# Side chain by side chain: a nanobody against prefoldin subunit beta

The target was prefoldin subunit beta from the TACK group: MEREPELPPEIREQLTRLQQLQQTLQAIVTQKQQLELEKAEIEKASSELEKSAEGTTVYKNIGNILIKSERQKLLDELKERRELTETRVTVLGKQEERTRTRLTELQQKLQSRFGSQTESK

The starting nanobody, numbered sequentially along its chain, was: EVQLVESGGGLVQPGRSLTLSCAASGFIIGNMLLGWYRQAPGKQRELVAAILGGNIVYADSVKGRFTISRDNAKNSIYLQMNSLRPEDTALYYCAAQDSTGSNSYWGQGTQVTVSS

Co-folded model of the target and the binder:
Amino acid sequence: MEREPELPPEIREQLTRLQQLQQTLQAIVTQKQQLELEKAEIEKASSELEKSAEGTTVYKNIGNILIKSERQKLLDELKERRELTETRVTVLGKQEERTRTRLTELQQKLQSRFGSQTESK
Amino acid sequence: EVQLVESGGGLVQPGRSLTLSCAASGFIIGNMLLGWYRQAPGKQRELVAAILGGNIVYADSVKGRFTISRDNAKNSIYLQMNSLRPEDTALYYCAAQDSTGSNSYWGQGTQVTVSS
Repeated sequence: MEREPELPPEIREQLTRLQQLQQTLQAIVTQKQQLELEKAEIEKASSELEKSAEGTTVYKNIGNILIKSERQKLLDELKERRELTETRVTVLGKQEERTRTRLTELQQKLQSRFGSQTESK
Repeated sequence: EVQLVESGGGLVQPGRSLTLSCAASGFIIGNMLLGWYRQAPGKQRELVAAILGGNIVYADSVKGRFTISRDNAKNSIYLQMNSLRPEDTALYYCAAQDSTGSNSYWGQGTQVTVSS
């Protein structure tokens, strides 16, 4: 008895998972790009601050308000923020690799099941 | 008021184990980027381990020997250090960064010395 073609529930669920992994991967890539821009801004701010003379009055922008600060304190804060931002990029890179691997594995699994199905005749 | 406080450092013999703890107060560690760094005398501070969500990274020099973990109920971060070597001697810092990247928190460090 020949069955009408329907997507089996397992296949439909795996296709949904594939779409979700693709969306997750795009979100990770976008987030990494935003962090790379932040790193560049931190490095630029640090570089400009390093060019200033010791004892130069400096301000940091918090929202729309400038608050007086000290040159060395700001340099230290920027260094620490840069270190953690670099770490975040590294961890996201790991997540990206894992997501790409899972995506590839799921694509191969689905292709194998399709190949089996088409060979049944 | 907002702080990270490390504890559990000390002097240990090579091959022994040590657990570092880091307690956060004044904020919730939740989904933050959490990490352990170390700085040996005369060297730059280096990343040891970090955790964000379900993703963990380790420095190559500590892979298989160190384990980072967190306990959100205790608002704490841990570093289990096994098979300690003299080159692991350093001041160990815990650190956290919120999801916006705007707020970074660092502890003052706890000393680990591995010596015969």

All structures and binding effects described here were computed, not measured.

## The CDR loops and the helix around target R88

The first candidate carried two CDR3 swaps, Q97->W and G101->E, which were predicted to leave the binder holding the target far less tightly. In the starting design, Q97 lay against the target's L84 and hydrogen-bonded to its T85 and R88, while the backbone of G101 bonded to target R81. The variant could not be placed with confidence. Tryptophan may have been too bulky for glutamine's polar niche, or the loop may have needed glycine's flexibility. The starting design remained the parent, the best design so far and the basis for the next candidate.

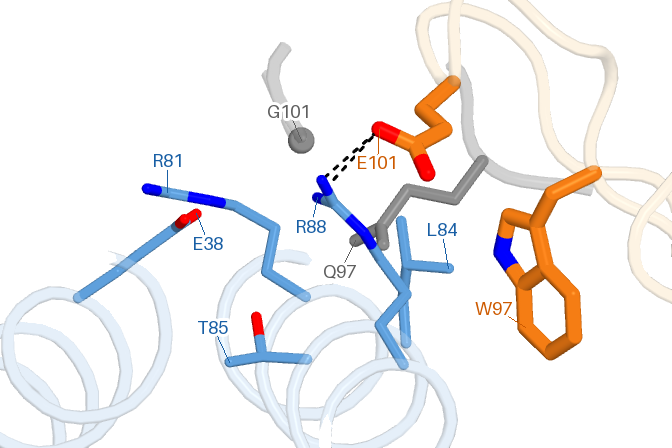
Q97->W and G101->E near target R81, L84, T85 and R88, with old side chains in gray, new ones in orange and target residues in blue. Each close-up shows one of several predicted models, with close polar atoms joined by dashes; only those that persist from model to model count as bonds in the text.

With I28->T in CDR1 and D98->N in CDR3, predicted binding held about steady. Binder position 28 made no lasting contact in either form. Position 98 bonded to target R88 through its backbone, which asparagine did too, so the aspartate's negative charge seemed dispensable. Neither swap was kept.

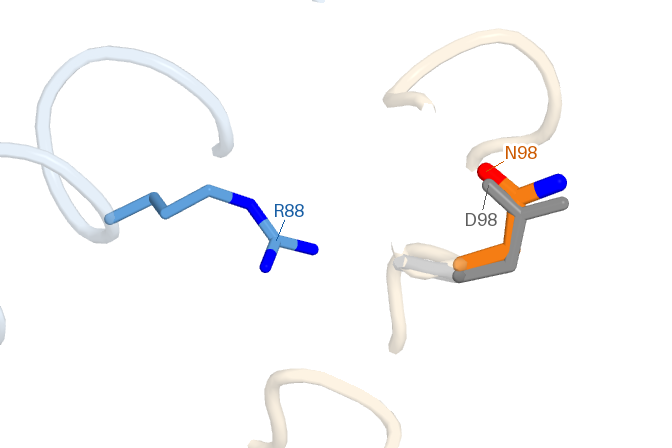
D98->N beside the target's R88.

The short version for N31->G in CDR1 and Q97->F in CDR3: much worse predicted binding. N31 had no steady partner on the target, whereas phenylalanine could not supply the side-chain hydrogen bonds that Q97 made to target T85 and R88. That loss was a plausible cause, but no reliable pose emerged, and a glycine could also have loosened CDR1.

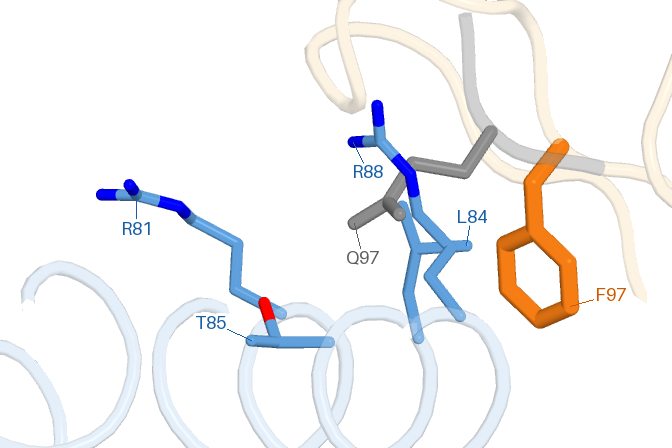
Q97->F among target R81, L84, T85 and R88.

With L33->A in CDR1 and Y105->L in CDR3 applied, binding was expected to be reduced. L33 had nestled against target L84, T87 and R88, while Y105 only grazed L84. The new arrangement was uncertain, but trimming leucine to a methyl group would probably leave a gap in the middle of the interface.

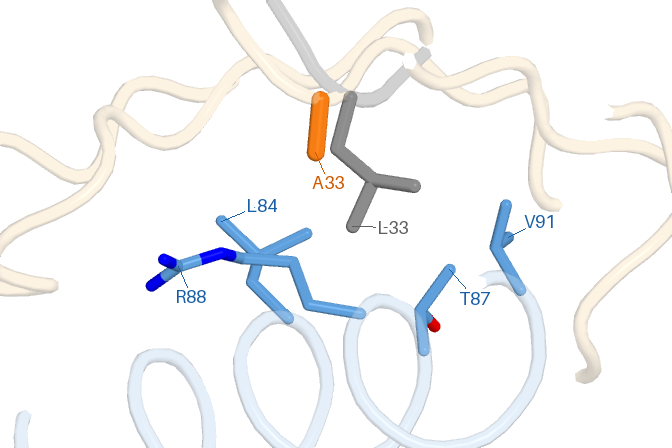
L33->A facing target L84, T87, R88 and V91.

For this binder, Q97->H with G101->D greatly hindered modelled binding. Histidine can form hydrogen bonds, but its rigid ring may not reach target T85 and R88 as glutamine did. Aspartate might seem a good match for target R81, yet the parent made that contact through glycine's backbone. With no dependable pose and both CDR3 positions changed, neither swap could be singled out.

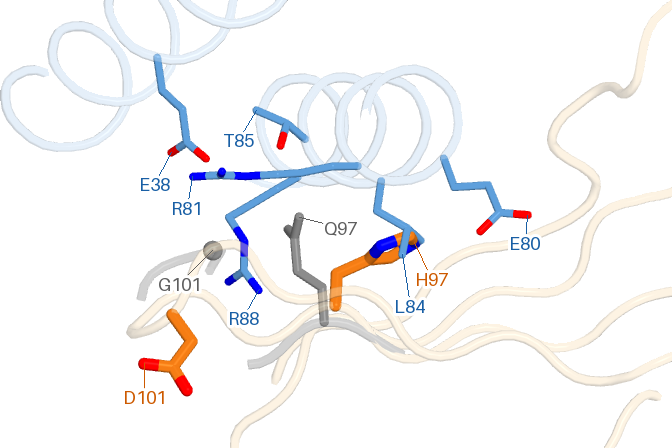
Q97->H and G101->D, laid onto the parent's pose, near target R81, L84, T85 and R88.

## CDR2 and the surface around target V91

According to the prediction, L52->R in CDR2 and S102->D in CDR3 left the binder gripping far less tightly. L52 had rested on target V91, and S102 had only brushed target R81. The variant's position was unresolved, though a charged arginine would be an unlikely substitute for leucine against a nonpolar valine.

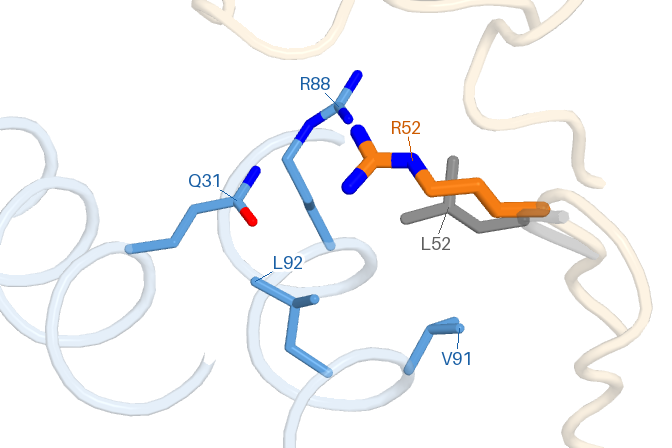
L52->R, overlaid on the parent's pose, with target Q31, R88, V91 and L92.

With A50->T in CDR2 and D98->Q in CDR3, computed binding weakened. A50 had sat just within reach of target T87 and V91, where a branched threonine might crowd the helix. Glutamine could instead have disturbed the backbone bond from binder position 98 to target R88. There was no trustworthy pose to settle the matter, and the starting design was still the parent.

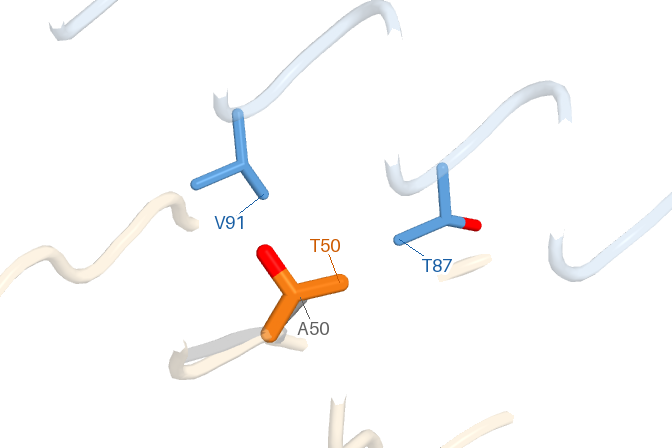
A50->T, placed on the parent's pose, opposite target T87 and V91.

The short version for G54->D and V57->Y, both in CDR2: better predicted binding. The contacts did not readily explain it. D54 lost glycine's backbone bond to target R98, and Y57 leaned only on target T90, where valine had also reached V91 and K94. Binder L52 gained contact with target L92, but binder Y37 lost its bond to the backbone of target E83. Like charges also drew together, binder R45 near target K79 and binder K63 near target K94. Both swaps went into the new parent.

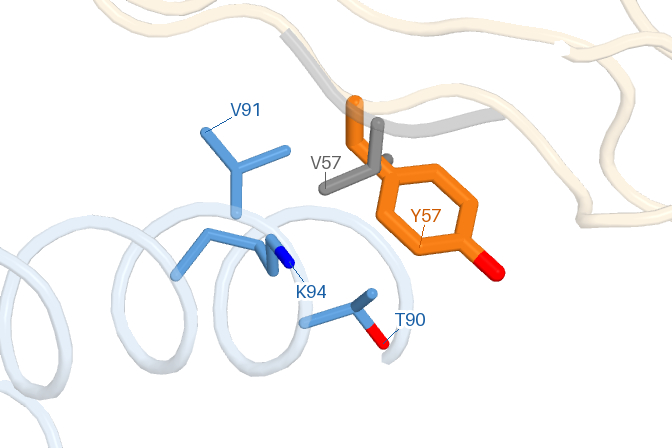
V57->Y alongside target T90, V91 and K94.

## The patch around target L84 and T87

With I56->D in CDR2 and A95->M in CDR3 applied, modelled binding was enhanced. Like alanine, M95 sat against target L84, but its longer, flexible side chain may have covered that leucine more fully, as binder L33 and Y37 gave up their contacts with it. I56 had no regular partner, whereas D56 brought a negative charge to the fringe of target K94.

Elsewhere, binder D54 gained a backbone bond to target R98, binder W106 bonded to target E80, and binder Y37 settled against target E83. Binder R45 also no longer sat close to target K79. Either swap could have driven the gain, and both were carried forward.

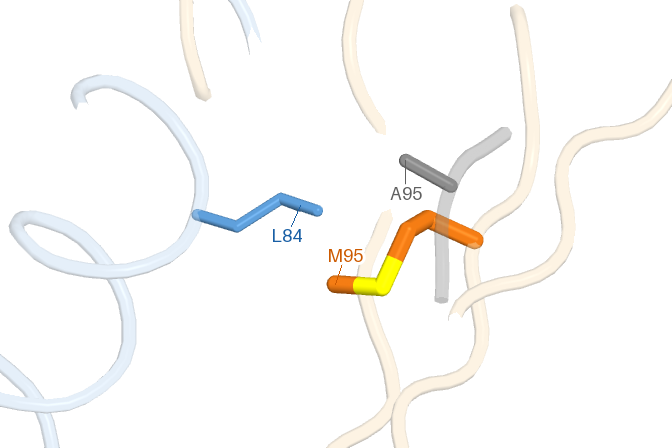
A95->M next to the target's L84.

For this new parent, the single CDR1 swap L33->T severely hindered predicted binding. Leucine had spanned target T87, R88 and V91, and the threonine variant found no convincing placement. Threonine is shorter, more polar and branched close to the backbone, so it probably could not fill the same space. This fitted the earlier loss with alanine, and here no second swap clouded the result.

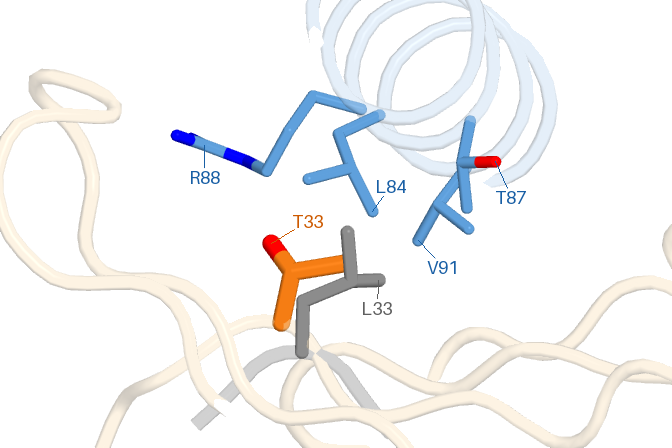
L33->T with target L84, T87, R88 and V91.

## The loop edges and target K94, Q95 and R98

The CDR2 swap N55->Q was predicted to leave the binder holding on about as tightly as before. Asparagine had touched target Q95 and hydrogen-bonded to target R98. The longer glutamine lost that bond and lay along target V91, K94 and Q95. Meanwhile, binder D54 formed a salt bridge with target R98, and the backbone of binder L52 bonded to target Q95. Gains and losses apparently cancelled, and the parent kept N55.

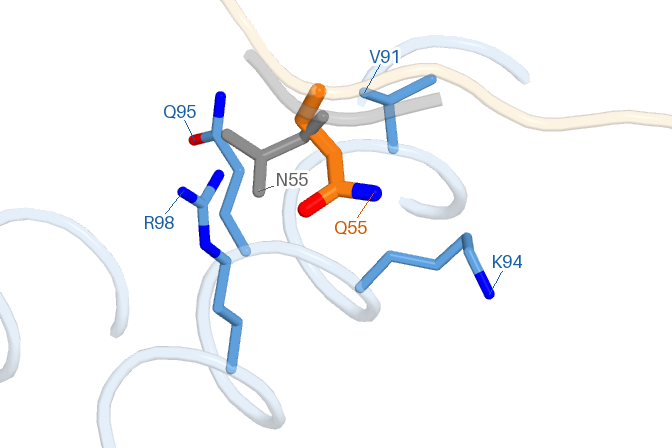
N55->Q near target V91, K94, Q95 and R98.

With S99->P in CDR3, computed binding stayed roughly level. Serine had skimmed target R88, and proline made only glancing contact with target R88 and Q31, while binder Y37 slipped away from target E83. The loop seemed to tolerate a stiffer backbone here without profiting from it, and the swap was not retained.

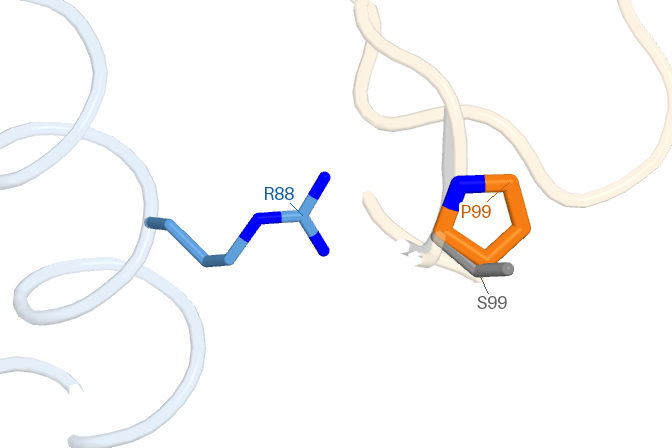
S99->P beside target R88.

The short version for L52->Y in CDR2 and S99->Q in CDR3: worse expected binding. Tyrosine met target V91 just as leucine had, and glutamine, like serine, hardly reached target R88. The contacts therefore gave no clear reason, although a broad aromatic ring may have fitted the valine less snugly. The parent was unchanged.

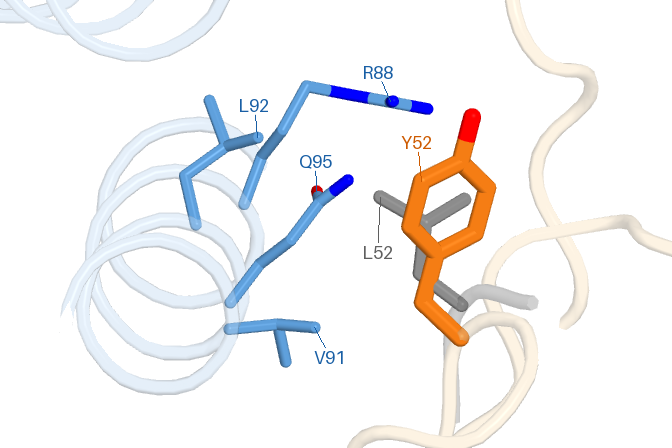
L52->Y among target R88, V91, L92 and Q95.

With Y57->V applied, returning this CDR2 position to its starting residue, predicted binding was enhanced. In the parent, tyrosine had lain against target T90 and K94, and valine added V91 to those. Next door, binder D56 gained both a salt bridge and a backbone hydrogen bond to target K94, and binder K63 was no longer close to that lysine. Binder Y37 lost its contact with target E83.

The smaller side chain probably let the loop seat more closely. It also suggested that the earlier gain from G54->D with V57->Y owed more to the aspartate, although the surrounding sequence had since changed. This candidate became the parent.

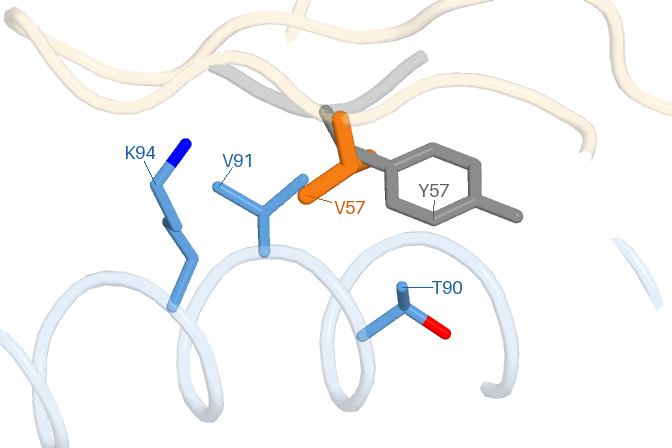
Y57->V facing target T90, V91 and K94.

For this binder, D56->E in CDR2 with D98->E in CDR3 hindered modelled binding. Each swap preserved the charge and added one methylene group. E98 kept the backbone bond to target R88, but E56 lost both the salt bridge and the backbone bond to target K94, leaving only a faint contact. Position 56 was thus the likelier cause, a reminder that a salt bridge depends on reach as well as charge. Both aspartates stayed.

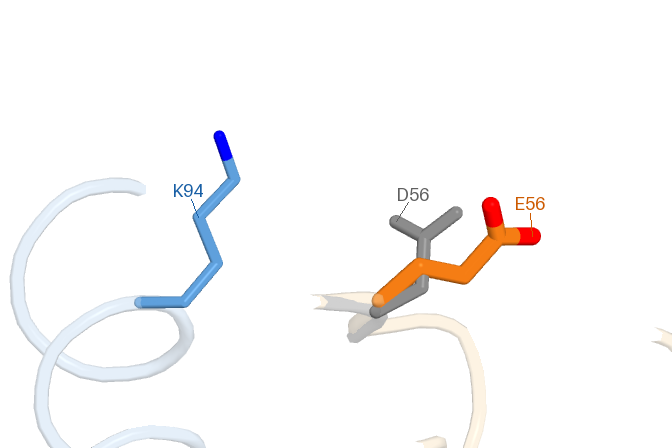
D56->E next to the target's K94.

By the computed account, N55->W and D56->R in CDR2 left the binder attached far less tightly. Tryptophan rested on target Q95 and R98 but lacked asparagine's hydrogen bond to R98. Arginine kept the backbone bond to target K94 while replacing the salt bridge with a like charge. Binder L33 also lost target V91, and binder D54 lost its bond to target R98. Added bulk and reversed charge may both have unsettled the loop, and the pair was dropped.

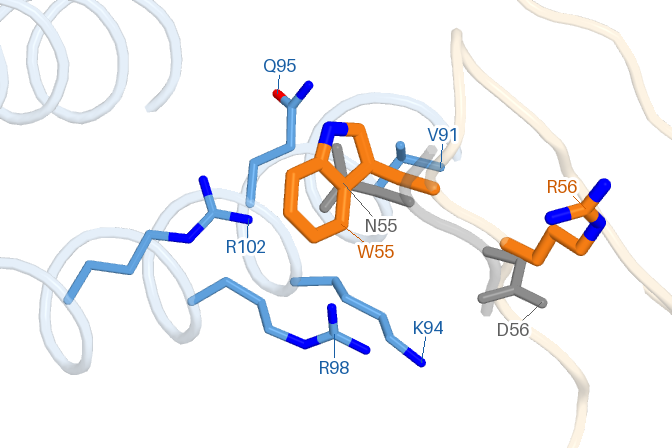
N55->W and D56->R near target V91, K94, Q95, R98 and R102.

With L52->R and V57->I, both in CDR2, predicted binding weakened sharply. Both original residues had pressed on target V91, with V57 also meeting target T90 and K94, and the variant could not be positioned reliably. Arginine at binder position 52 had now accompanied a large loss alongside two different swaps. That made it the stronger suspect, though isoleucine's extra bulk was never tested alone.

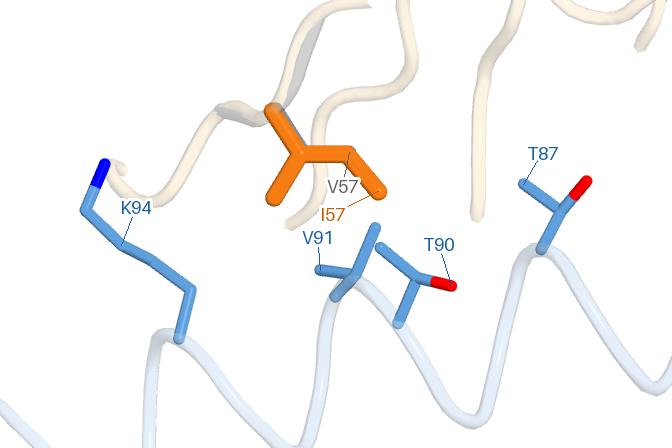
V57->I, laid onto the parent's pose, with target T87, T90, V91 and K94.

## The whole interface

The best design overall was the candidate produced by Y57->V. It differed from the start by G54->D, I56->D and A95->M, was predicted to bind far better, and had a confidently modelled interface.

Its sequence was: EVQLVESGGGLVQPGRSLTLSCAASGFIIGNMLLGWYRQAPGKQRELVAAILGDNDVYADSVKGRFTISRDNAKNSIYLQMNSLRPEDTALYYCMAQDSTGSNSYWGQGTQVTVSS

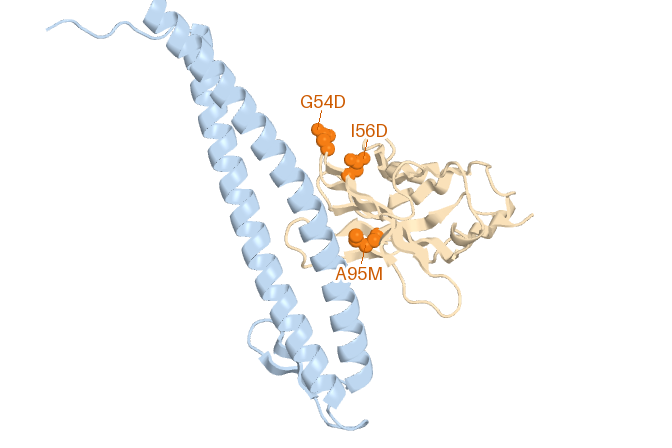
The final complex, with the target in pale blue, the binder in pale orange and the side chains that differ from the start as orange spheres.

What this target wanted, in the predictions, was a binder that covered one helical face, from E80 to R98, with nonpolar side chains in the middle and polar partners at the ends. In the middle, the favored binder residues were L33 against target T87, R88 and V91, L52 against target V91, and a compact V57 against target T90, V91 and K94. Binder M95 met target L84, as did binder Q97, which also hydrogen-bonded to target R88. Single swaps supported leucine at 33 and valine at 57, while the other preferences here rested on paired changes.

At the basic end, the predictions favored short acidic or polar side chains in CDR2. Binder D56 paired with target K94, and N55 and the backbone of D54 bonded to target R98. Glutamine served about equally well at binder position 55. At the acidic end, binder R45 formed a salt bridge with target E83, and binder S104 and W106 bonded to target E80. Those residues were never varied, nor were the framework's Y37 and L47 on target T87.

The predictions argued against shrinking binder L33, putting arginine or tyrosine at 52, placing tyrosine at 57, or lengthening or reversing the charge of D56. Candidates with a ring at 97, an acid at 101, threonine at 50 or tryptophan at 55 also fared poorly, though always in company with another swap. Across this helix, the predictions generally favored side chains of fitting size and matching charge over added aromatic bulk.